# Design review of a minibinder against a DUF2283 protein

The target was the DUF2283 domain-containing protein from the Terrabacteria group.

Target sequence: MTEIAVSCTESDSGWTCVVAVTDPDGSATRHRVTVSAVDLARLDPGAADPVELVRRSFEFLLAREPKTSILATFDLPLIGHYFPEFEPFIRTRRGPDAAHR

Starting binder sequence: SELARALRLILWRLQARVSRSEARERGLSEEEILRLEAEALRRAARRLRREMGAEVEGYTVGDLARALRDYVERHRYPNFDPRVFELVARQ

Here is the predicted structure of the unmutated complex.
């Protein structure tokens, strides 16, 4: 099973998250993802940090593309430029939105 | 649309394959970088044609490159040199 490890550090403008993706064969990739406070509030309302948001975003990507197709460094909303279904998907999975199901 | 989805997937794979800043640090010339990007585009397009089957099977790699050039310009994807698409489109 592929492992996704996320560690986020807060900065003046949001967070910088390091994501390690490790496959059962031992191969691994590492990614640096930025998330602004505005984007966190929009994509995961009520969350205190983006750890879960980023983990679920990588679950979304890895269900569709191999880890080697993921950029080494990017801002989280970039995903939506290539996968228009991303933001609708990620916003319906958790938190206040889940209460309306 | 399946074509638009195919184009976006090619762009996603292309940007991950070649970092211009890393290539310049390695001492590669502008021409060498362009050829690496063109080869990455060819590979991504060939793979995608196989994956998507009939919906894109009638598109040559050159056809996809021409469509990508137009798509990138229309939707303002900022990090792609149009010369890459033009180079592959001639084939």
């Amino acid at each position: 099973m592929t492992e996704i490890a996320v560690s986020c550090t807060e900065s003046d403008s949001g967070w910088t998250c390091v994501v390690a993706v490790t496959d059962p064969d031992g191969s691994a990739t590492r990614h640096r993802v930025t998330v602004s406070a505005v984007d966190l509030a929009r994509l995961d309302p009520g969350a205190a940090d983006p750890v879960e948001l980023v983990r679920r975003s990588f679950e979304f990507l890895l269900a569709r593309e191999p880890k080697t197709s993921i950029l080494a460094t990017f801002d989280l909303p970039l995903i939506g430029h290539y996968f228009p279904e991303f933001e609708p998907f990620i916003r319906t999975r958790r938190g206040p939105d889940a209460a309306h199901r | 649309s399946e074509l638009a989805r195919a184009l976006r997937l090619i762009l996603w794979r292309l940007q991950a394959r070649v970092s211009r800043s890393e290539a310049r640090e390695r001492g590669l010339s502008e021409e060498e970088i362009l050829r690496l990007e063109a080869e990455a585009l060819r590979r991504a397009a060939r793979r995608l044609r196989r994956e998507m089957g009939a919906e894109v099977e009638g598109y040559t790699v050159g056809d996809l490159a021409r469509a990508l050039r137009d798509y990138v310009e229309r939707h303002r994807y900022p990090n792609f040199d149009p010369r890459v698409f033009e180079l592959v489109a001639r084939q």

All structures and outcomes described here were predicted by computation, and none was measured in an experiment.

## Variant 1

Changing the binder's arginine 8 to alanine, arginine 13 to methionine and tyrosine 77 to phenylalanine left a far weaker predicted binder than the starting design, which remained the template. Arg8 and Tyr77 had hydrogen-bonded to the target backbone at Tyr82 and His81, respectively, and Arg13 had formed a salt bridge with target Glu65. The substitutions removed all these polar groups together, so none could be blamed alone, and the variant could not be placed reliably on the target.

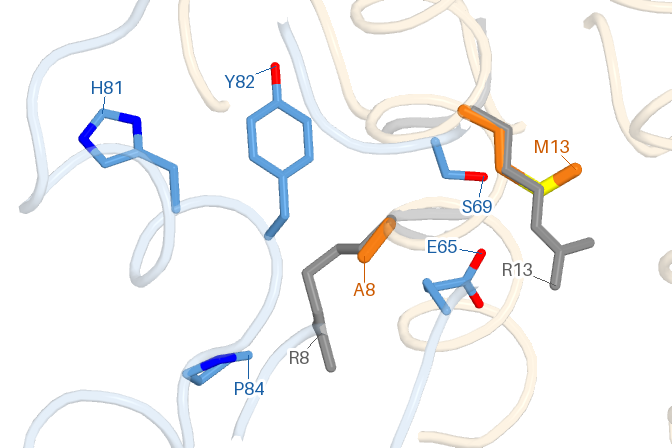
Arginine 8 to alanine and arginine 13 to methionine, overlaid on the template pose, with old side chains gray, new ones orange, and target Glu65, Ser69, His81, Tyr82 and Pro84 blue. In every panel, a dashed line is a polar contact in that particular model; only those that persist from model to model count as bonds in the text.

## Variant 2

Incorporating leucine 11 to tyrosine in the binder's first helix was predicted to reduce affinity sharply. Leu11 had rested against target Tyr82, and the variant had no dependable binding geometry. A larger, more polar ring may not have fitted there.

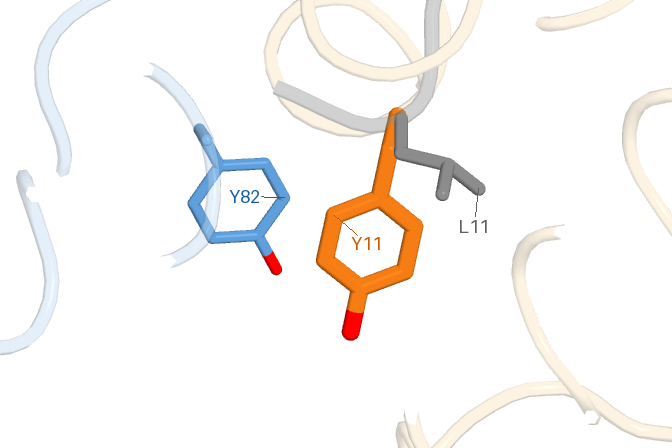
Leucine 11 to tyrosine, overlaid on the template pose beside target Tyr82.

## Variant 3

Versus the template, a binder with serine 19 changed to leucine was predicted to bind about equally well, and it was not adopted. Neither side chain made lasting contact with the target from this loop, so the added hydrophobic surface probably had nothing to cover.

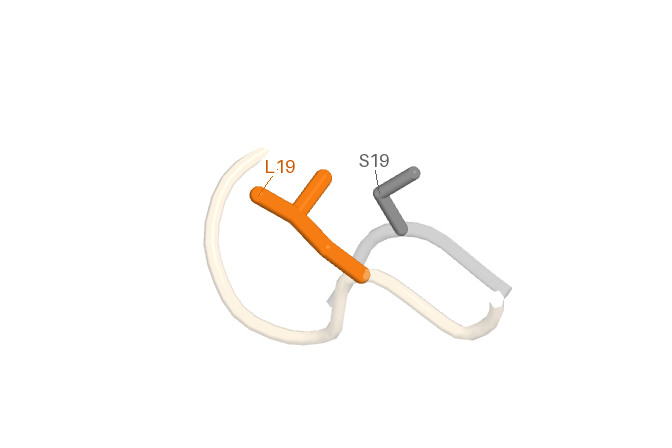
Serine 19 to leucine, with no target residue near enough to draw.

## Variant 4

Changing tryptophan 12 to phenylalanine left the binder much weaker in the prediction. Trp12 had nestled among target Leu61, Glu65, Ser69, Ile70, Tyr82 and Phe83 and hydrogen-bonded to the Ser69 backbone. Phenylalanine is smaller and lacks the indole NH, which may explain why no convincing complex emerged.

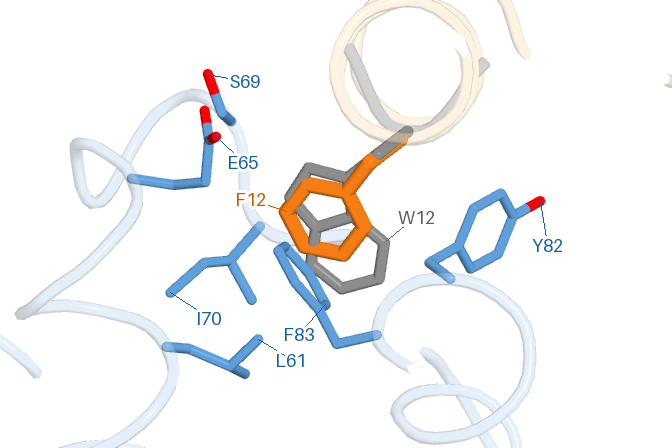
Tryptophan 12 to phenylalanine among target Leu61, Glu65, Ser69, Ile70, Tyr82 and Phe83.

## Variant 5

Incorporating arginine 8 to serine, arginine 47 to tryptophan and tyrosine 77 to leucine greatly reduced the binder's computed affinity. Its placement became uncertain. Arg47, in the third helix, had only grazed target Pro66, whereas Arg8 and Tyr77 had gripped the target backbone and flanked its Tyr82. Losing that grip seemed the likelier cause, although the effects were not separated.

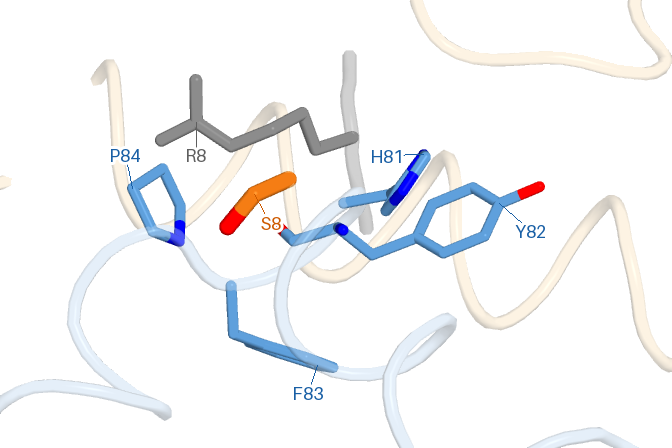
Arginine 8 to serine near target His81, Tyr82, Phe83 and Pro84.

## Variant 6

Versus the template, the binder carrying arginine 46 to glutamate, proline 78 to glutamate and phenylalanine 80 to tyrosine was predicted to bind better. Phe80 had only brushed target Tyr82, but Tyr80 lay against it and formed a hydrogen bond. Binder Trp12 also gained a further hydrogen bond to target Ser69. Positions 46 and 78 had no persistent target contact before or after, making the new hydroxyl a plausible but unproven explanation. This variant became the template.

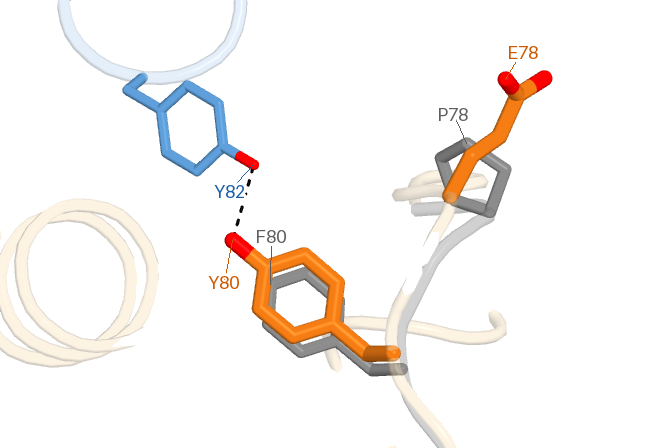
Phenylalanine 80 to tyrosine and proline 78 to glutamate, with target Tyr82.

## Variant 7

Changing arginine 8 to valine and alanine 16 to phenylalanine left a far weaker modelled binder, with no trustworthy bound arrangement. Arg8 had contacted target Tyr82 and Pro84, and Ala16 had sat against target Ser69. Valine could not replace the arginine's hydrogen bond, and phenylalanine may have crowded the target loop.

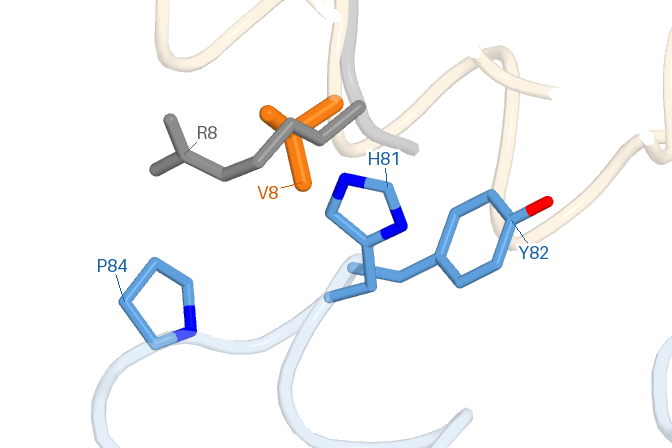
Arginine 8 to valine, overlaid on the template pose near target His81, Tyr82 and Pro84.

## Variant 8

Incorporating alanine 16 to serine, valine 72 to alanine and tyrosine 77 to leucine was expected to cut the binder's affinity severely. Val72 had made no regular target contact, while Ala16 had met target Ser69 and Tyr77 had engaged target His81 and Tyr82. The new contacts could not be established, but losing the tyrosine's ring and hydroxyl plausibly contributed.

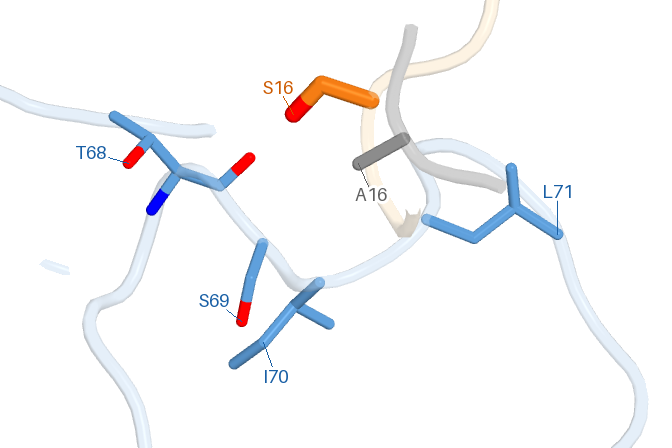
Alanine 16 to serine, overlaid on the template pose beside target Thr68, Ser69, Ile70 and Leu71.

## Variant 9

Against the template, the binder with tyrosine 77 changed to glutamine was predicted to bind far worse. Tyr77 had leaned on target His81 and Tyr82 and hydrogen-bonded to the His81 backbone, whereas Gln77 kept only a glancing contact with His81. This isolated substitution suggested that a polar group was insufficient without the reach and flat surface of the ring.

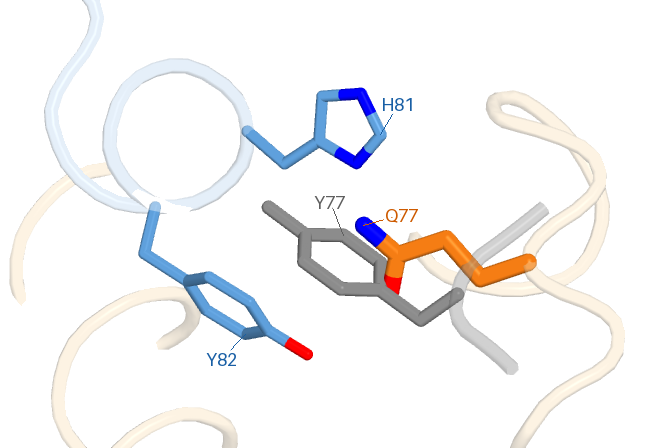
Tyrosine 77 to glutamine beside target His81 and Tyr82.

## Variant 10

Changing arginine 13 to lysine, alanine 16 to lysine and tyrosine 77 to glutamine left a much weaker predicted binder. Lys13 preserved the charge that had paired with target Glu65, and Lys16 added bulk where alanine had met target Ser69, but the complex was too uncertain to show what either did. Gln77 had already been damaging alone, so the lysines could not be judged.

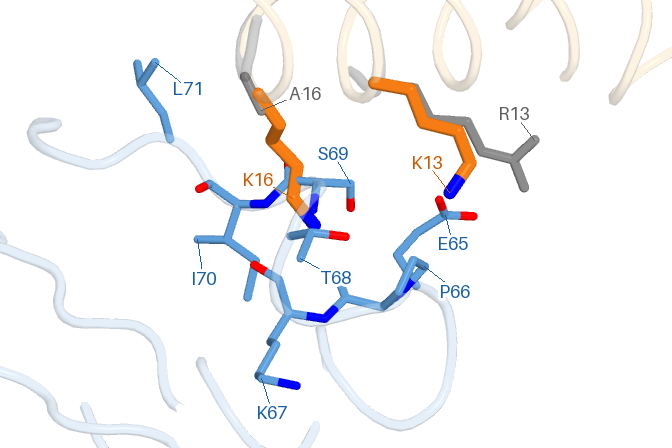
Alanine 16 to lysine and arginine 13 to lysine, overlaid on the template pose along target Glu65 through Leu71.

## Variant 11

Incorporating leucine 11 to phenylalanine steeply lowered the binder's modelled affinity. The leucine's contact with target Tyr82 gave way to an unresolved interface. Since tyrosine had fared similarly here, the aromatic ring's size or shape seemed a likelier problem than the hydroxyl.

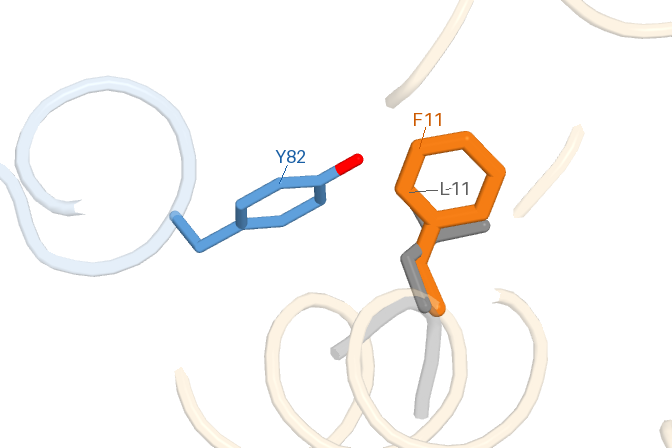
Leucine 11 to phenylalanine beside target Tyr82.

## Variant 12

Versus the template, the binder with tryptophan 12 changed to valine was computed to bind far worse and had no well-defined position. Trp12 had filled a largely hydrophobic pocket, here including target Ile79, and hydrogen-bonded to target Ser69. Valine was probably too short to fill that space and offered no side-chain donor.

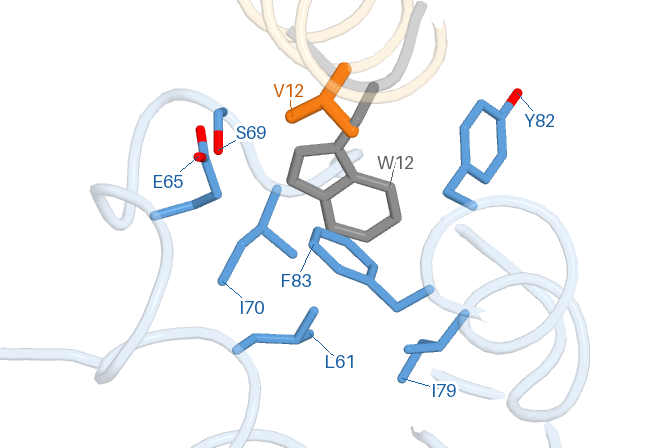
Tryptophan 12 to valine, overlaid on the template pose among target Leu61, Glu65, Ser69, Ile70, Ile79, Tyr82 and Phe83.

## Variant 13

Changing alanine 16 to leucine and tyrosine 80 back to phenylalanine left the binder far weaker by prediction. Leu16 reached beyond target Ser69 to Ile70 and Leu71. However, Phe80 lost the hydrogen bond and most of the contact with target Tyr82, and binder Trp12 lost its extra bond to target Ser69. The missing hydroxyl, crowding by leucine, or both may have outweighed the added contacts.

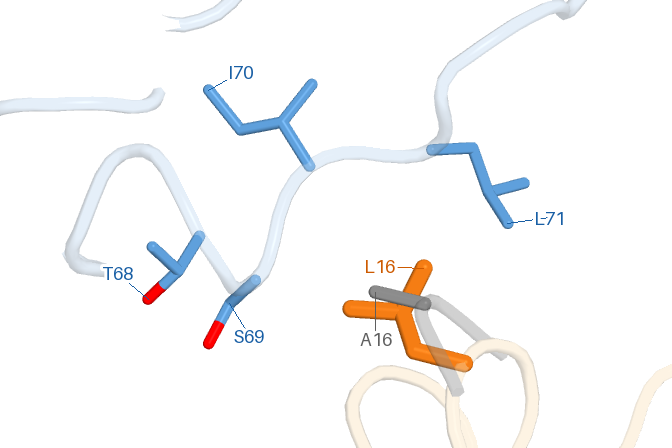
Alanine 16 to leucine beside target Thr68, Ser69, Ile70 and Leu71.

## Variant 14

Incorporating glutamine 15 to lysine and glutamate 57 to alanine boosted the binder's predicted affinity, and both entered the template. Gln15 had touched target Leu71 and Tyr82, while Lys15 kept only Leu71. Position 57 had no sustained target contact in either form. Binder Trp12 gained contact with target Leu71 and lost its extra hydrogen bond to Ser69, suggesting that bond was dispensable. Both substitutions made the binder more positive, which might have suited this acidic target, but the contacts did not clearly explain the gain.

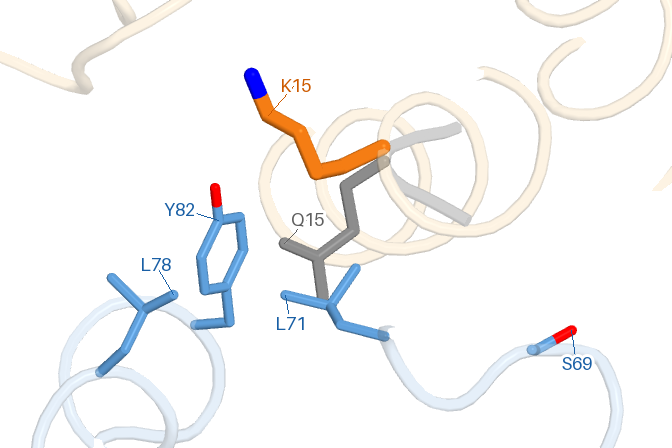
Glutamine 15 to lysine near target Ser69, Leu71, Leu78 and Tyr82.

## Variant 15

Compared with the template, the binder with leucine 68 changed to alanine was predicted to bind better, and it became the new template. Neither residue engaged the target consistently from this site in the fifth helix. The contacts offered no explanation, though a shift in the binder's internal packing was possible.

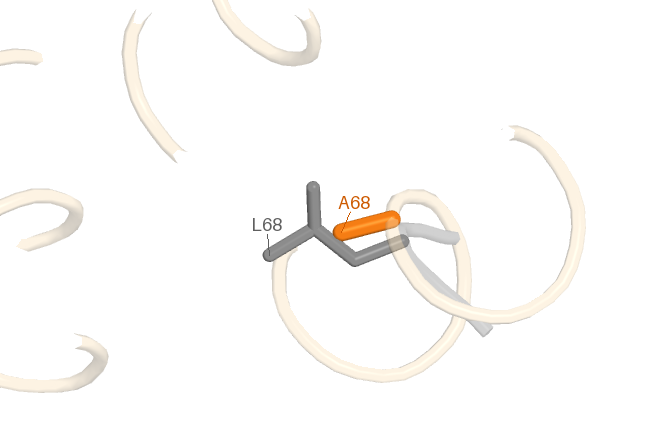
Leucine 68 to alanine, with no target residue close enough to show.

## Variant 16

Changing tryptophan 12 to isoleucine and lysine 15 to phenylalanine left a far weaker computed binder, whose orientation was unclear. Trp12 had occupied the pocket, and both it and Lys15 had touched target Leu71. Earlier variants suggested that removing tryptophan was enough to cause the drop, leaving the effect of Phe15 unknown.

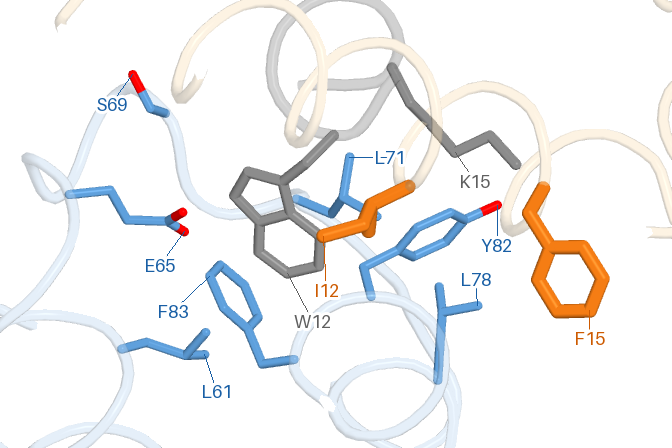
Tryptophan 12 to isoleucine and lysine 15 to phenylalanine, with target Leu61, Glu65, Ser69, Leu71, Leu78, Tyr82 and Phe83.

## Variant 17

Incorporating leucine 11 to proline was predicted to reduce the binder's affinity drastically, and no credible complex resulted. Proline removed the side chain that had met target Tyr82. Lacking a backbone NH, it may also have distorted the helix next to binder Trp12.

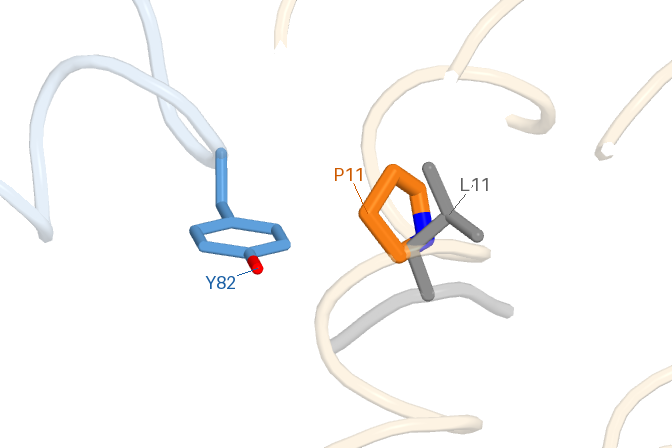
Leucine 11 to proline, overlaid on the template pose beside target Tyr82.

## Variant 18

Versus the template, the binder carrying tryptophan 12 to arginine and lysine 15 to glutamate was modelled to bind far worse. Its contacts could not be assigned. Arginine probably suited the hydrophobic pocket poorly, while glutamate reversed the charge of the side chain that had lain against target Leu71.

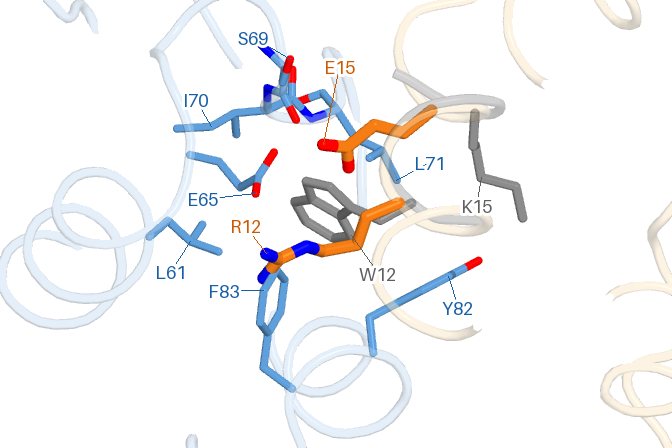
Tryptophan 12 to arginine and lysine 15 to glutamate, overlaid on the template pose with target Leu61, Glu65, Ser69, Ile70, Leu71, Tyr82 and Phe83.

## Variant 19

Changing leucine 9 to methionine left a much weaker predicted binder, and the template was kept. Both side chains rested on target Phe83, so the contacts did not account for the loss. Branched leucine may have fitted more snugly than flexible methionine.

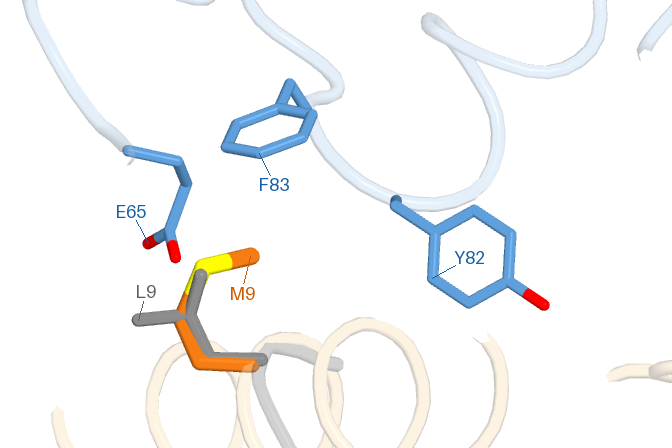
Leucine 9 to methionine near target Glu65, Tyr82 and Phe83.

## The final design and what the target favored

The best design was variant 15, which had a confidently modelled interface and was predicted to bind far better than the start. It carried glutamine 15 to lysine, arginine 46 to glutamate, glutamate 57 to alanine, leucine 68 to alanine, proline 78 to glutamate and phenylalanine 80 to tyrosine.

Final binder sequence: SELARALRLILWRLKARVSRSEARERGLSEEEILRLEAEALRRAAERLRREMGAEVAGYTVGDLARAARDYVERHRYENYDPRVFELVARQ

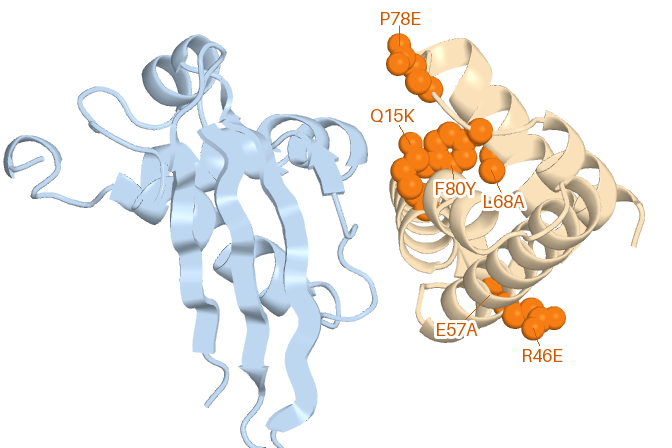
The final complex, with the target pale blue, the binder pale orange and side chains that differ from the start as orange spheres.

The predictions favored a first helix anchored by Trp12, whose large ring filled the pocket around target Leu61, Ile70, Tyr82 and Phe83 and bonded to the Ser69 backbone. Beside it, they favored leucines at binder positions 9 and 11, against target Phe83 and Tyr82. The best design also retained Arg8 for the target's Tyr82 backbone, Arg13 for its Glu65, Lys15 for its Leu71 and a small Ala16 for its Ser69, although these positions were never varied alone.

In the binder's loop, the predictions favored tyrosines: Tyr77 for target His81 and Tyr82 and, less certainly, Tyr80 for a hydrogen bond to target Tyr82. The backbone of binder His75 also bonded to target His81 in the final complex, and away from the interface alanine was preferred to leucine at binder position 68. The predictions argued against replacing the binder's Trp12 or Tyr77, placing an aromatic ring or proline at position 11, or using methionine at position 9.